Side-chain changes in a minibinder against a GGDEF domain-containing protein

A lone tyrosine stands out in this binding site, on helices rich in alanine and arginine, with a short strand alongside. The target is a GGDEF domain-containing protein from Micromonosporaceae, possibly one domain of it, and its partner is a 92-residue minibinder.

Target: MRKTLVVGLAAAALGAVAGRLSATPTIRVLRRQNDELAEQVRSDRLTGVLSRAGLEQAYSAANGRERFVIVVDLDTFKSVNDEHGHPAGDRVLSALGARLADLASRHHGWAGRLGGDEFALILADCTAAEALQAATYAVAAIVTESRTGPVQVRGSAGVAYAAAATSWSSALTDADIALYHAKQRGTVTLFEPGMTYPQRPAPRRRARDVRATN

Starting binder: SEHERRVGLWGKADTAEEAKAAAVELAKILKEEFKDDPNVVDIGVENLVNEEDNGYPNIGIASVIIKSEKVLDKLEKILEDNGFGDWVLPLL

Predicted starting complex, target first:
Amino acid sequence: MRKTLVVGLAAAALGAVAGRLSATPTIRVLRRQNDELAEQVRSDRLTGVLSRAGLEQAYSAANGRERFVIVVDLDTFKSVNDEHGHPAGDRVLSALGARLADLASRHHGWAGRLGGDEFALILADCTAAEALQAATYAVAAIVTESRTGPVQVRGSAGVAYAAAATSWSSALTDADIALYHAKQRGTVTLFEPGMTYPQRPAPRRRARDVRATN
Amino acid sequence: SEHERRVGLWGKADTAEEAKAAAVELAKILKEEFKDDPNVVDIGVENLVNEEDNGYPNIGIASVIIKSEKVLDKLEKILEDNGFGDWVLPLL
């Protein structure tokens, strides 16, 4: 049977084979424990795609010529959890993760979860038009069953070009700005120079912001 | 739960309705095959819809939560024996 999906995700992490039988038990145990810890840091347990940290590591380690960063956010995810329970929300997140993993594999890229219902793709070997098509597919409907009937969820996406020298933080920021505009316009937006967040009042103190721009 | 793992069995179809119907049929087969197997915790259906003419497929998913890797070999045989040989079993 040919595997055309789920290439390079949790399978890569599970592909670590026990070494030769000549290894001492202590070394083998420590290697296995280290591999498991690395997996926990690099991968998202619910969806099997990369974690936020795993995405940053993948982006920083790869020196592609052209990359597109796509940030995806589900439009009504909180309502799904509130109305249909967390198991339904988890099924939606898992299905989105699988879709994004497939897209990443088609373009020699990576898929990951930034947190909550936010995901990112890093795509190589594609044009801007192909990146926009992938984003359009990424945000298309996901349907799952719940106790009160079928649940349908759609997303929005921001797309940003990243040159070889562009940092992950800069590319992610550009895609996030484009995502903000996509939510105003409908579904998908490509970042363009000059796009910004709207002017806002100084933020009130809340929990620490993990995304510290300073 | 601990050691539980989600496995998706994915199939393409021309329409979202066909993709969902195929996933539902497969889920029914899996529920019967595993009805007394404690290593299979849950079986669900998801449908990835594509309404545009953009070259991407409509995909049905029969999702399975398993407690043992041994279930994967049986899943592969069930797919072949029931006409779902084209469906993808992830390498997780």
């Amino acid at each position: 049977m040919r595997k055309t999906l789920v290439v390079g995700l949790a399978a890569a992490a599970l592909g670590a084979v026990a070494g030769r039988l000549s290894a001492t038990p202590t070394i083998r145990v420590l290697r296995r424990q280290n591999d498991e810890l690395a997996e926990q840091v690099r991968s998202d347990r619910l969806t099997g795609v990369l974690s936020r940290a795993g995405l940053e590591q993948a982006y920083s380690a790869a020196n592609g010529r052209e990359r597109f960063v796509i940030v995806v956010d589900l439009d009504t995810f909180k309502s799904v959890n509130d109305e249909h329970g967390h198991p339904a929300g988890d099924r939606v997140l898992s299905a989105l993760g699988a879709r994004l993993a497939d897209l990443a594999s088609r373009h020699h890229g990576w898929a990951g979860r930034l947190g909550g219902d936010e995901f990112a793709l890093i795509l190589a070997d594609c044009t801007a038009a192909e990146a926009l098509q992938a984003a359009t597919y990424a945000v298309a409907a996901i349907v799952t069953e719940s106790r009160t009937g079928p649940v349908q969820v759609r997303g929005s996406a921001g797309v940003a070009y990243a040159a070889a020298a562009t940092s992950w933080s800069s590319a992610l920021t550009d895609a996030d700005i484009a995502l903000y505009h996509a939510k105003q316009r409908g579904t998908v937006t490509l970042f363009e120079p000059g796009m910004t967040y709207p002017q806002r009042p100084a933020p009130r103190r809340r929990a620490r912001d993990v995304r510290a721009t300073n | 739960s601990e050691h539980e793992r989600r496995v998706g069995l994915w199939g393409k179809a021309d329409t979202a309705e066909e993709a969902k119907a195929a996933a539902v049929e497969l889920a029914k087969i899996l529920k019967e095959e595993f009805k007394d197997d404690p290593n299979v915790v849950d079986i669900g259906v998801e449908n990835l819809v594509n309404e545009e003419d953009n070259g991407y497929p409509n995909i049905g998913i029969a999702s399975v939560i398993i407690k043992s890797e041994k279930v994967l070999d049986k899943l592969e045989k069930i797919l072949e024996d029931n006409g779902f040989g084209d469906w993808v079993l992830p390498l997780l």

Every structure here is predicted, and every shift in affinity is a model's judgment, with nothing measured. Each round alters the parent, meaning the best design so far.

Round 1 combines Arg6→Lys with Val49→Asn, and predicted affinity is far lower. In the parent, Arg6 hydrogen-bonds to target Ser94, while Val49 rests on target Ala141 and bonds through its backbone to Ala141 and Arg99. The variant cannot be placed reliably, and neither change can be blamed alone. Both are dropped.

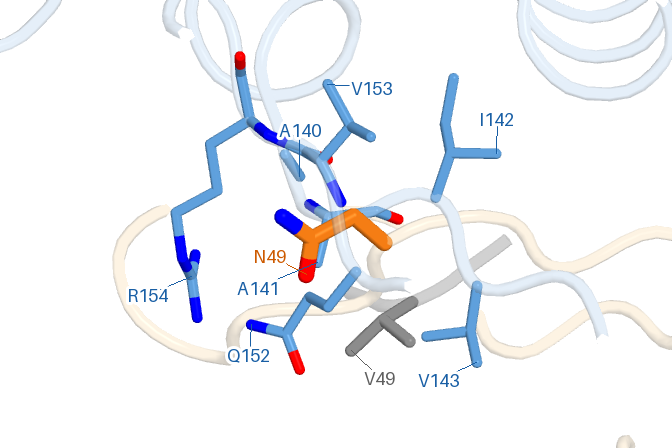
Val49→Asn, overlaid on the parent's pose near target Ala141, Val143 and Arg154, with the old side chain gray, the new orange and target residues blue. Only one of the repeated predictions is pictured each time, with dashes for its possible hydrogen bonds; only those that persist from model to model count as bonds in the text.

Round 2, Asn47→Val with Tyr56→Asp, also lowers predicted affinity sharply, so the parent stays. Binder Asn47 pairs its backbone with target Val143, and binder Tyr56 lies against target Leu103, Gln133, Ala134 and that lone tyrosine, Tyr137. A carboxylate probably suits this largely nonpolar patch poorly, though there is no dependable pose to inspect.

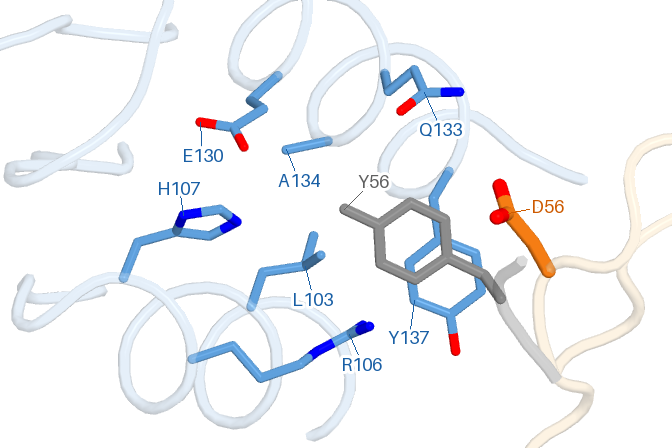
Tyr56→Asp near target Leu103, Gln133, Ala134 and Tyr137.

Round 3 tries Val45→His and Val49→Asp, and predicted affinity is again much lower. Binder Val45 only grazes target Val143, Thr144 and Glu145, and the discarded variant has no clear placement. Both polar replacements of Val49 accompany large losses, suggesting that target Ala141 prefers a nonpolar neighbor, but neither is tested alone.

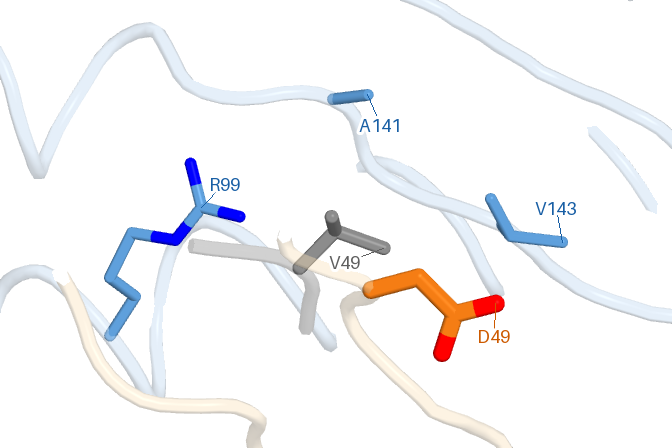
Val49→Asp beside target Arg99, Ala141 and Val143.

Round 4 takes Asn47→Val by itself, and predicted affinity is far higher. The pose shifts, but the backbone hydrogen bond to target Val143 persists. Valine favors extended backbones, so it may steady the binder's second strand for this pairing. This becomes the parent, and it points to Tyr56→Asp as the trouble in round 2.

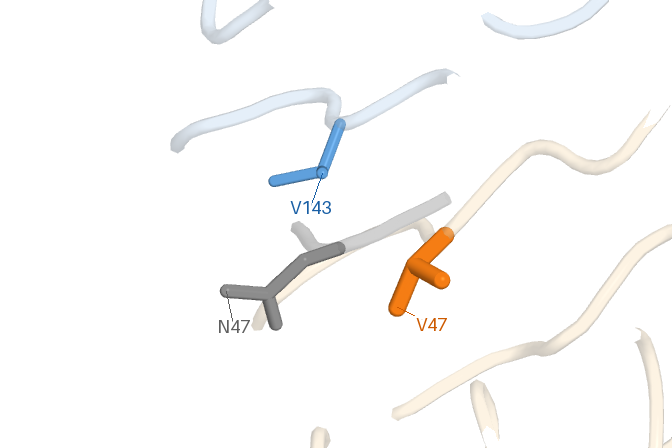
Asn47→Val opposite target Val143.

With Ile61→Ala in round 5, predicted affinity is lower. From the binder's third strand, isoleucine reaches target Ala95; alanine does not, and as the pose moves, binder Leu48 loses target Ile142. The extra bulk seems to support the surrounding packing, and Ile61 stays.

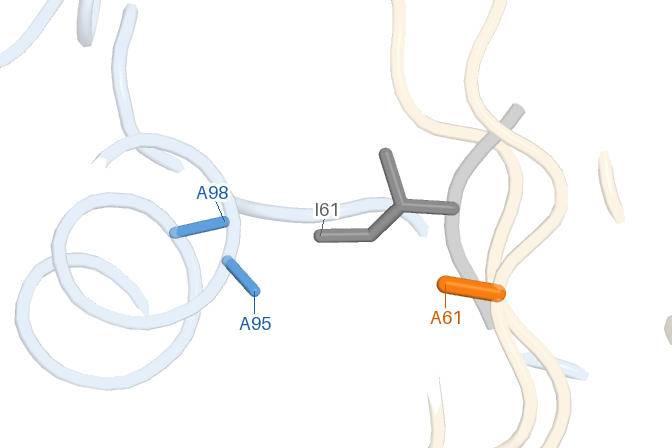
Ile61→Ala near target Ala95 and Ala98.

Round 6, Trp10→Met, raises predicted affinity. In the parent, this first-strand tryptophan leans on target Asp102, whereas methionine settles on Ala98 in a shifted pose. A flexible nonpolar chain plausibly fits better over the small alanine, although binder Arg6 loses its hydrogen bond to target Ser94. Met10 is carried forward.

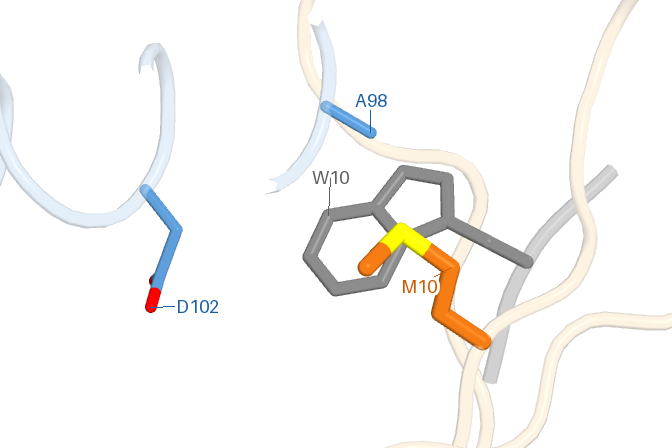
Trp10→Met with target Ala98 and Asp102.

Round 7 pairs Glu46→Arg with Leu48→Ile, and predicted affinity falls steeply. Binder Glu46 forms a salt bridge with target Arg91, and binder Leu48 nestles among target Ala95, Arg99 and Ile142. Charge repulsion and altered branching could each hurt, but no trustworthy pose emerges. Neither is kept.

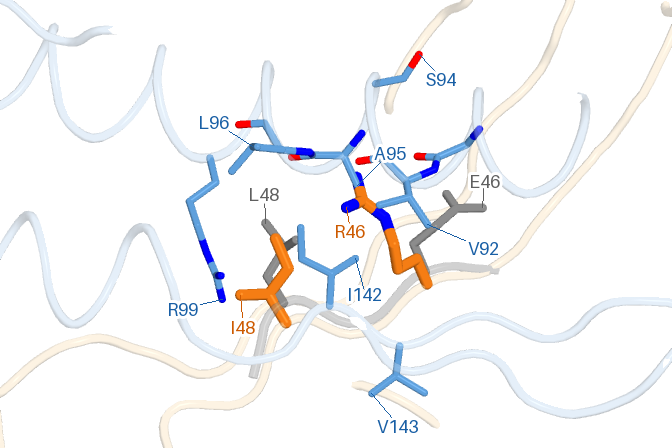
Glu46→Arg and Leu48→Ile, overlaid on the parent's pose near target Arg91, Ala95, Arg99 and Ile142.

Glu76→Gly, in round 8, leaves predicted affinity about the same. The binder's second helix gives up a contact with target Lys3, while binder Leu92 gains one with target Gly48. These may be minor or may cancel, and the parent stands.

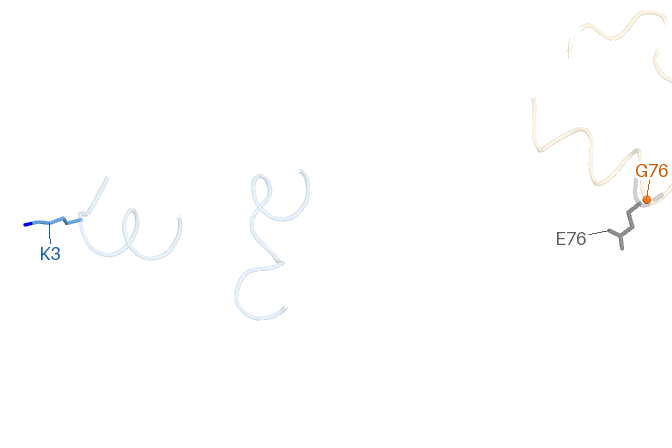
Glu76→Gly near target Lys3.

Round 9 brings Glu46→Trp and Leu91→Lys, with far lower predicted affinity. Binder Leu91 has no stable target contact in the parent, so suspicion falls on losing the bridge from Glu46 to target Arg91, as in round 7. With paired changes and no reliable pose, that remains an inference. Both are set aside.

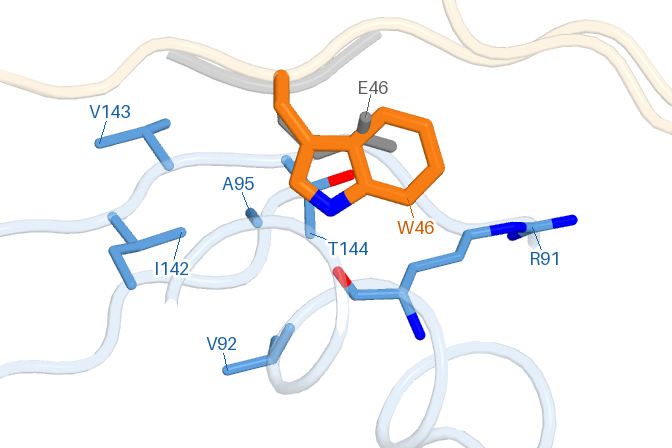
Glu46→Trp among target Arg91, Ala95 and Thr144.

In round 10, Glu51→Asp makes no appreciable difference to predicted affinity. The parent's loop glutamate only brushes target Arg154, so the shorter aspartate, which holds no contact, apparently has little to lose. Glu51 remains.

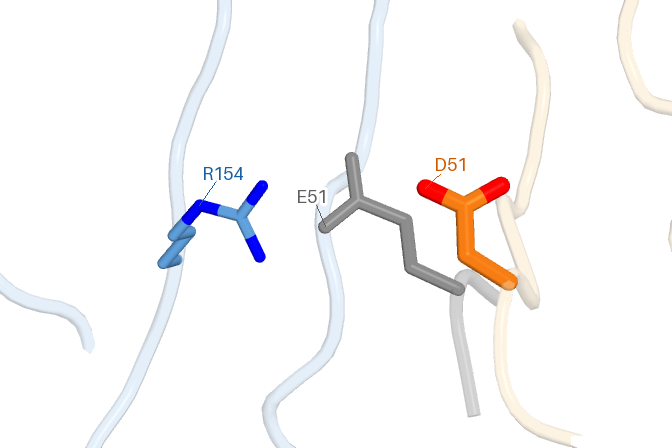
Glu51→Asp near target Arg154.

Round 11 makes Ser1→Ala, and predicted affinity is essentially unchanged. The pose moves and the binder's terminus loses a glancing touch on target Arg45, which seems dispensable. The change is not adopted.

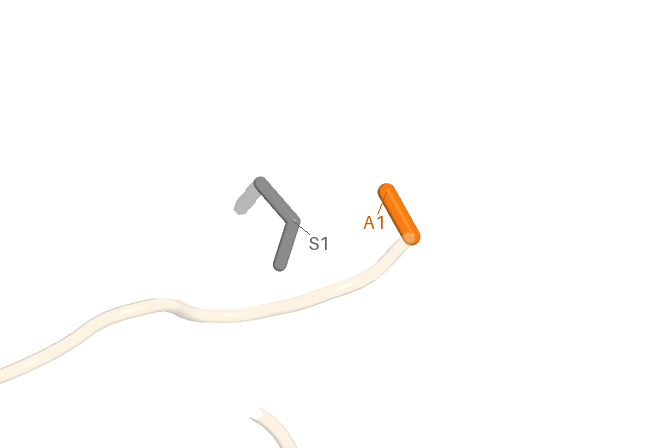
Ser1→Ala, with the parent overlaid on the new pose and no target residue near enough to draw.

For Ile66→Lys in round 12, predicted affinity is much lower. Neither side chain holds a target contact, and the shifted pose even adds a hydrogen bond from binder Glu46 to target Thr144 and packing of binder Glu52 against target Thr136. The contacts do not explain the loss; perhaps lysine disturbs the binder's own fold. Ile66 is retained.

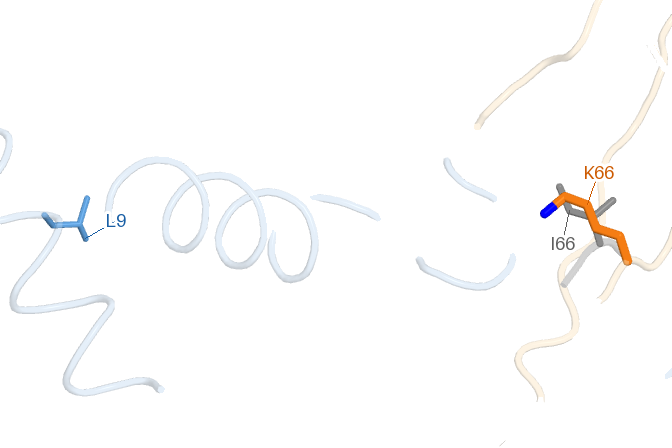
Ile66→Lys with target Leu9.

Round 13, Tyr56→His, sends predicted affinity far lower. The parent's tyrosine spans target Leu103, Arg106, Gln133, Ala134 and Tyr137. Histidine hydrogen-bonds to Arg106 but packs only against Tyr137. The shift also separates binder Lys12 from the like-charged Arg106, yet these gains apparently cannot replace the larger ring's coverage. Tyrosine stays.

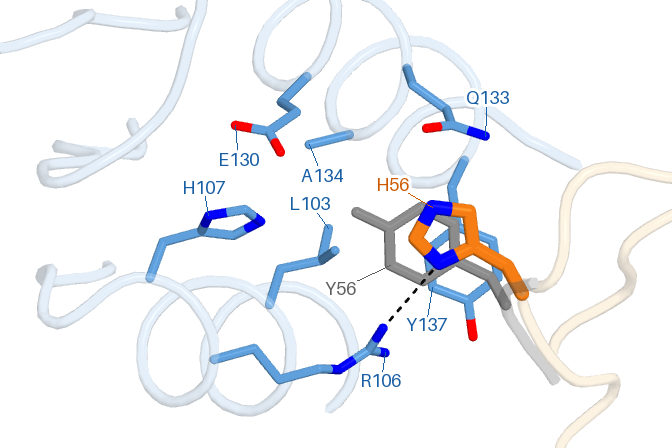
Tyr56→His among target Leu103, Arg106, Gln133, Ala134 and Tyr137.

After Lys12→Arg in round 14, predicted affinity is about level. Either side chain puts a positive charge near target Arg106, so any repulsion presumably persists. Binder Leu91 picks up target Ala101 as the pose adjusts, without evident benefit, and the parent is kept.

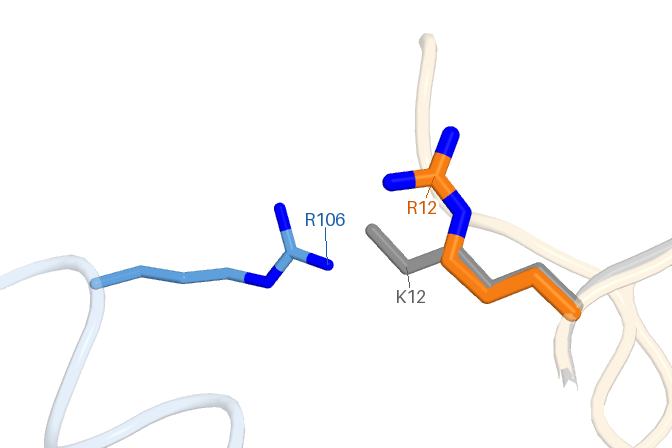
Lys12→Arg beside target Arg106.

Round 15 tests Tyr56→Ile, and predicted affinity drops a long way. The variant has no convincing pose and is discarded. Given aspartate and histidine too, the patch between target Leu103 and Tyr137 seems to want a large aromatic ring, with hydrophobicity alone insufficient.

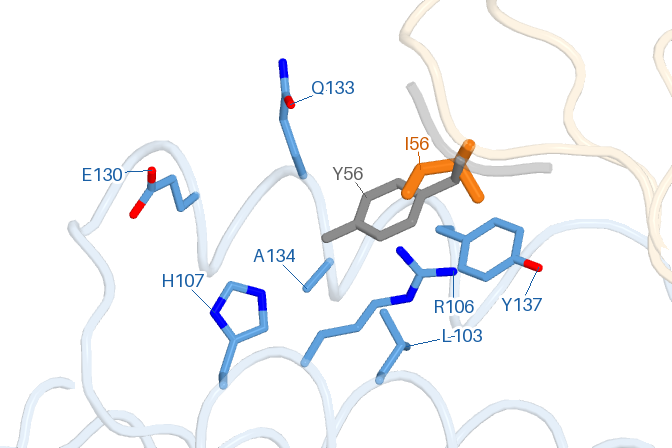
Tyr56→Ile, overlaid on the parent's pose near target Leu103, Arg106 and Tyr137.

Round 16 joins Gly8→Leu with Pro90→Arg, and predicted affinity is higher. Neither old residue holds a target contact, but Leu8 now lies against target Ser94 and Arg90 against target Ala98. In the shifted pose, binder Arg6 trades packing on Ser94 for a hydrogen bond, and binder Val45 gains packing and a backbone hydrogen bond with target Glu145. Both changes add surface and replace residues that generally suit strands poorly, so either could be responsible. Both are kept.

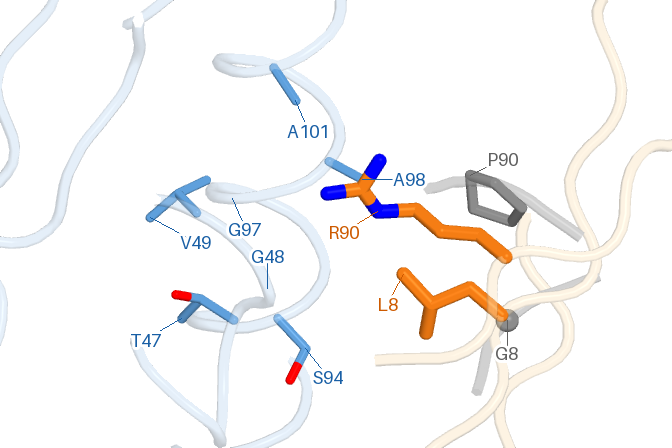
Gly8→Leu and Pro90→Arg near target Ser94, Gly97, Ala98 and Ala101, with the parent overlaid on the new pose.

That variant is the best overall, carrying Gly8→Leu, Trp10→Met, Asn47→Val and Pro90→Arg. Its interface is modelled with confidence, and its predicted affinity is far higher than the starting binder's.

Final binder: SEHERRVLLMGKADTAEEAKAAAVELAKILKEEFKDDPNVVDIGVEVLVNEEDNGYPNIGIASVIIKSEKVLDKLEKILEDNGFGDWVLRLL

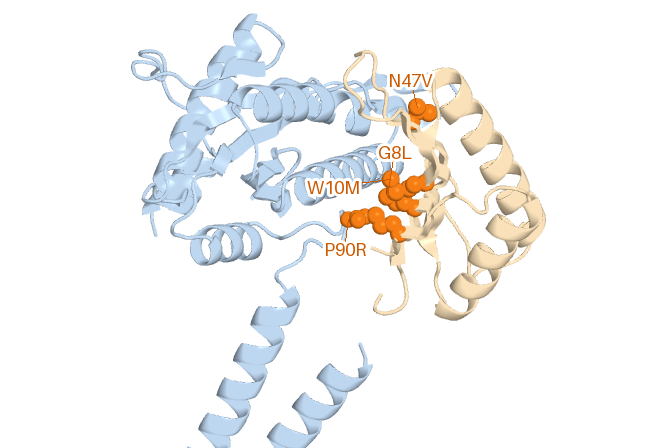
The whole final complex, with the target pale blue, the binder pale orange and side chains that differ from the start as orange spheres.

The predictions favor a binder whose residues 45 to 49 pair backbone to backbone with target Ala141, Val143 and Glu145, with a strand-friendly valine at 47. They also favor tyrosine at 56 across target Leu103 and Tyr137, and nonpolar chains over the helix alanines: Ile61 on target Ala95 and Met10 on target Ala98. Evidence from paired changes supports, less directly, an acid at 46 facing target Arg91, leucine at 48, valine at 49, and Leu8 together with Arg90. Binder positions 1, 12, 51 and 76 tolerate the changes tried. The predictions argue against shrinking residue 56 or 61, placing lysine at 66 and, more tentatively, making 49 polar or removing the acid at 46.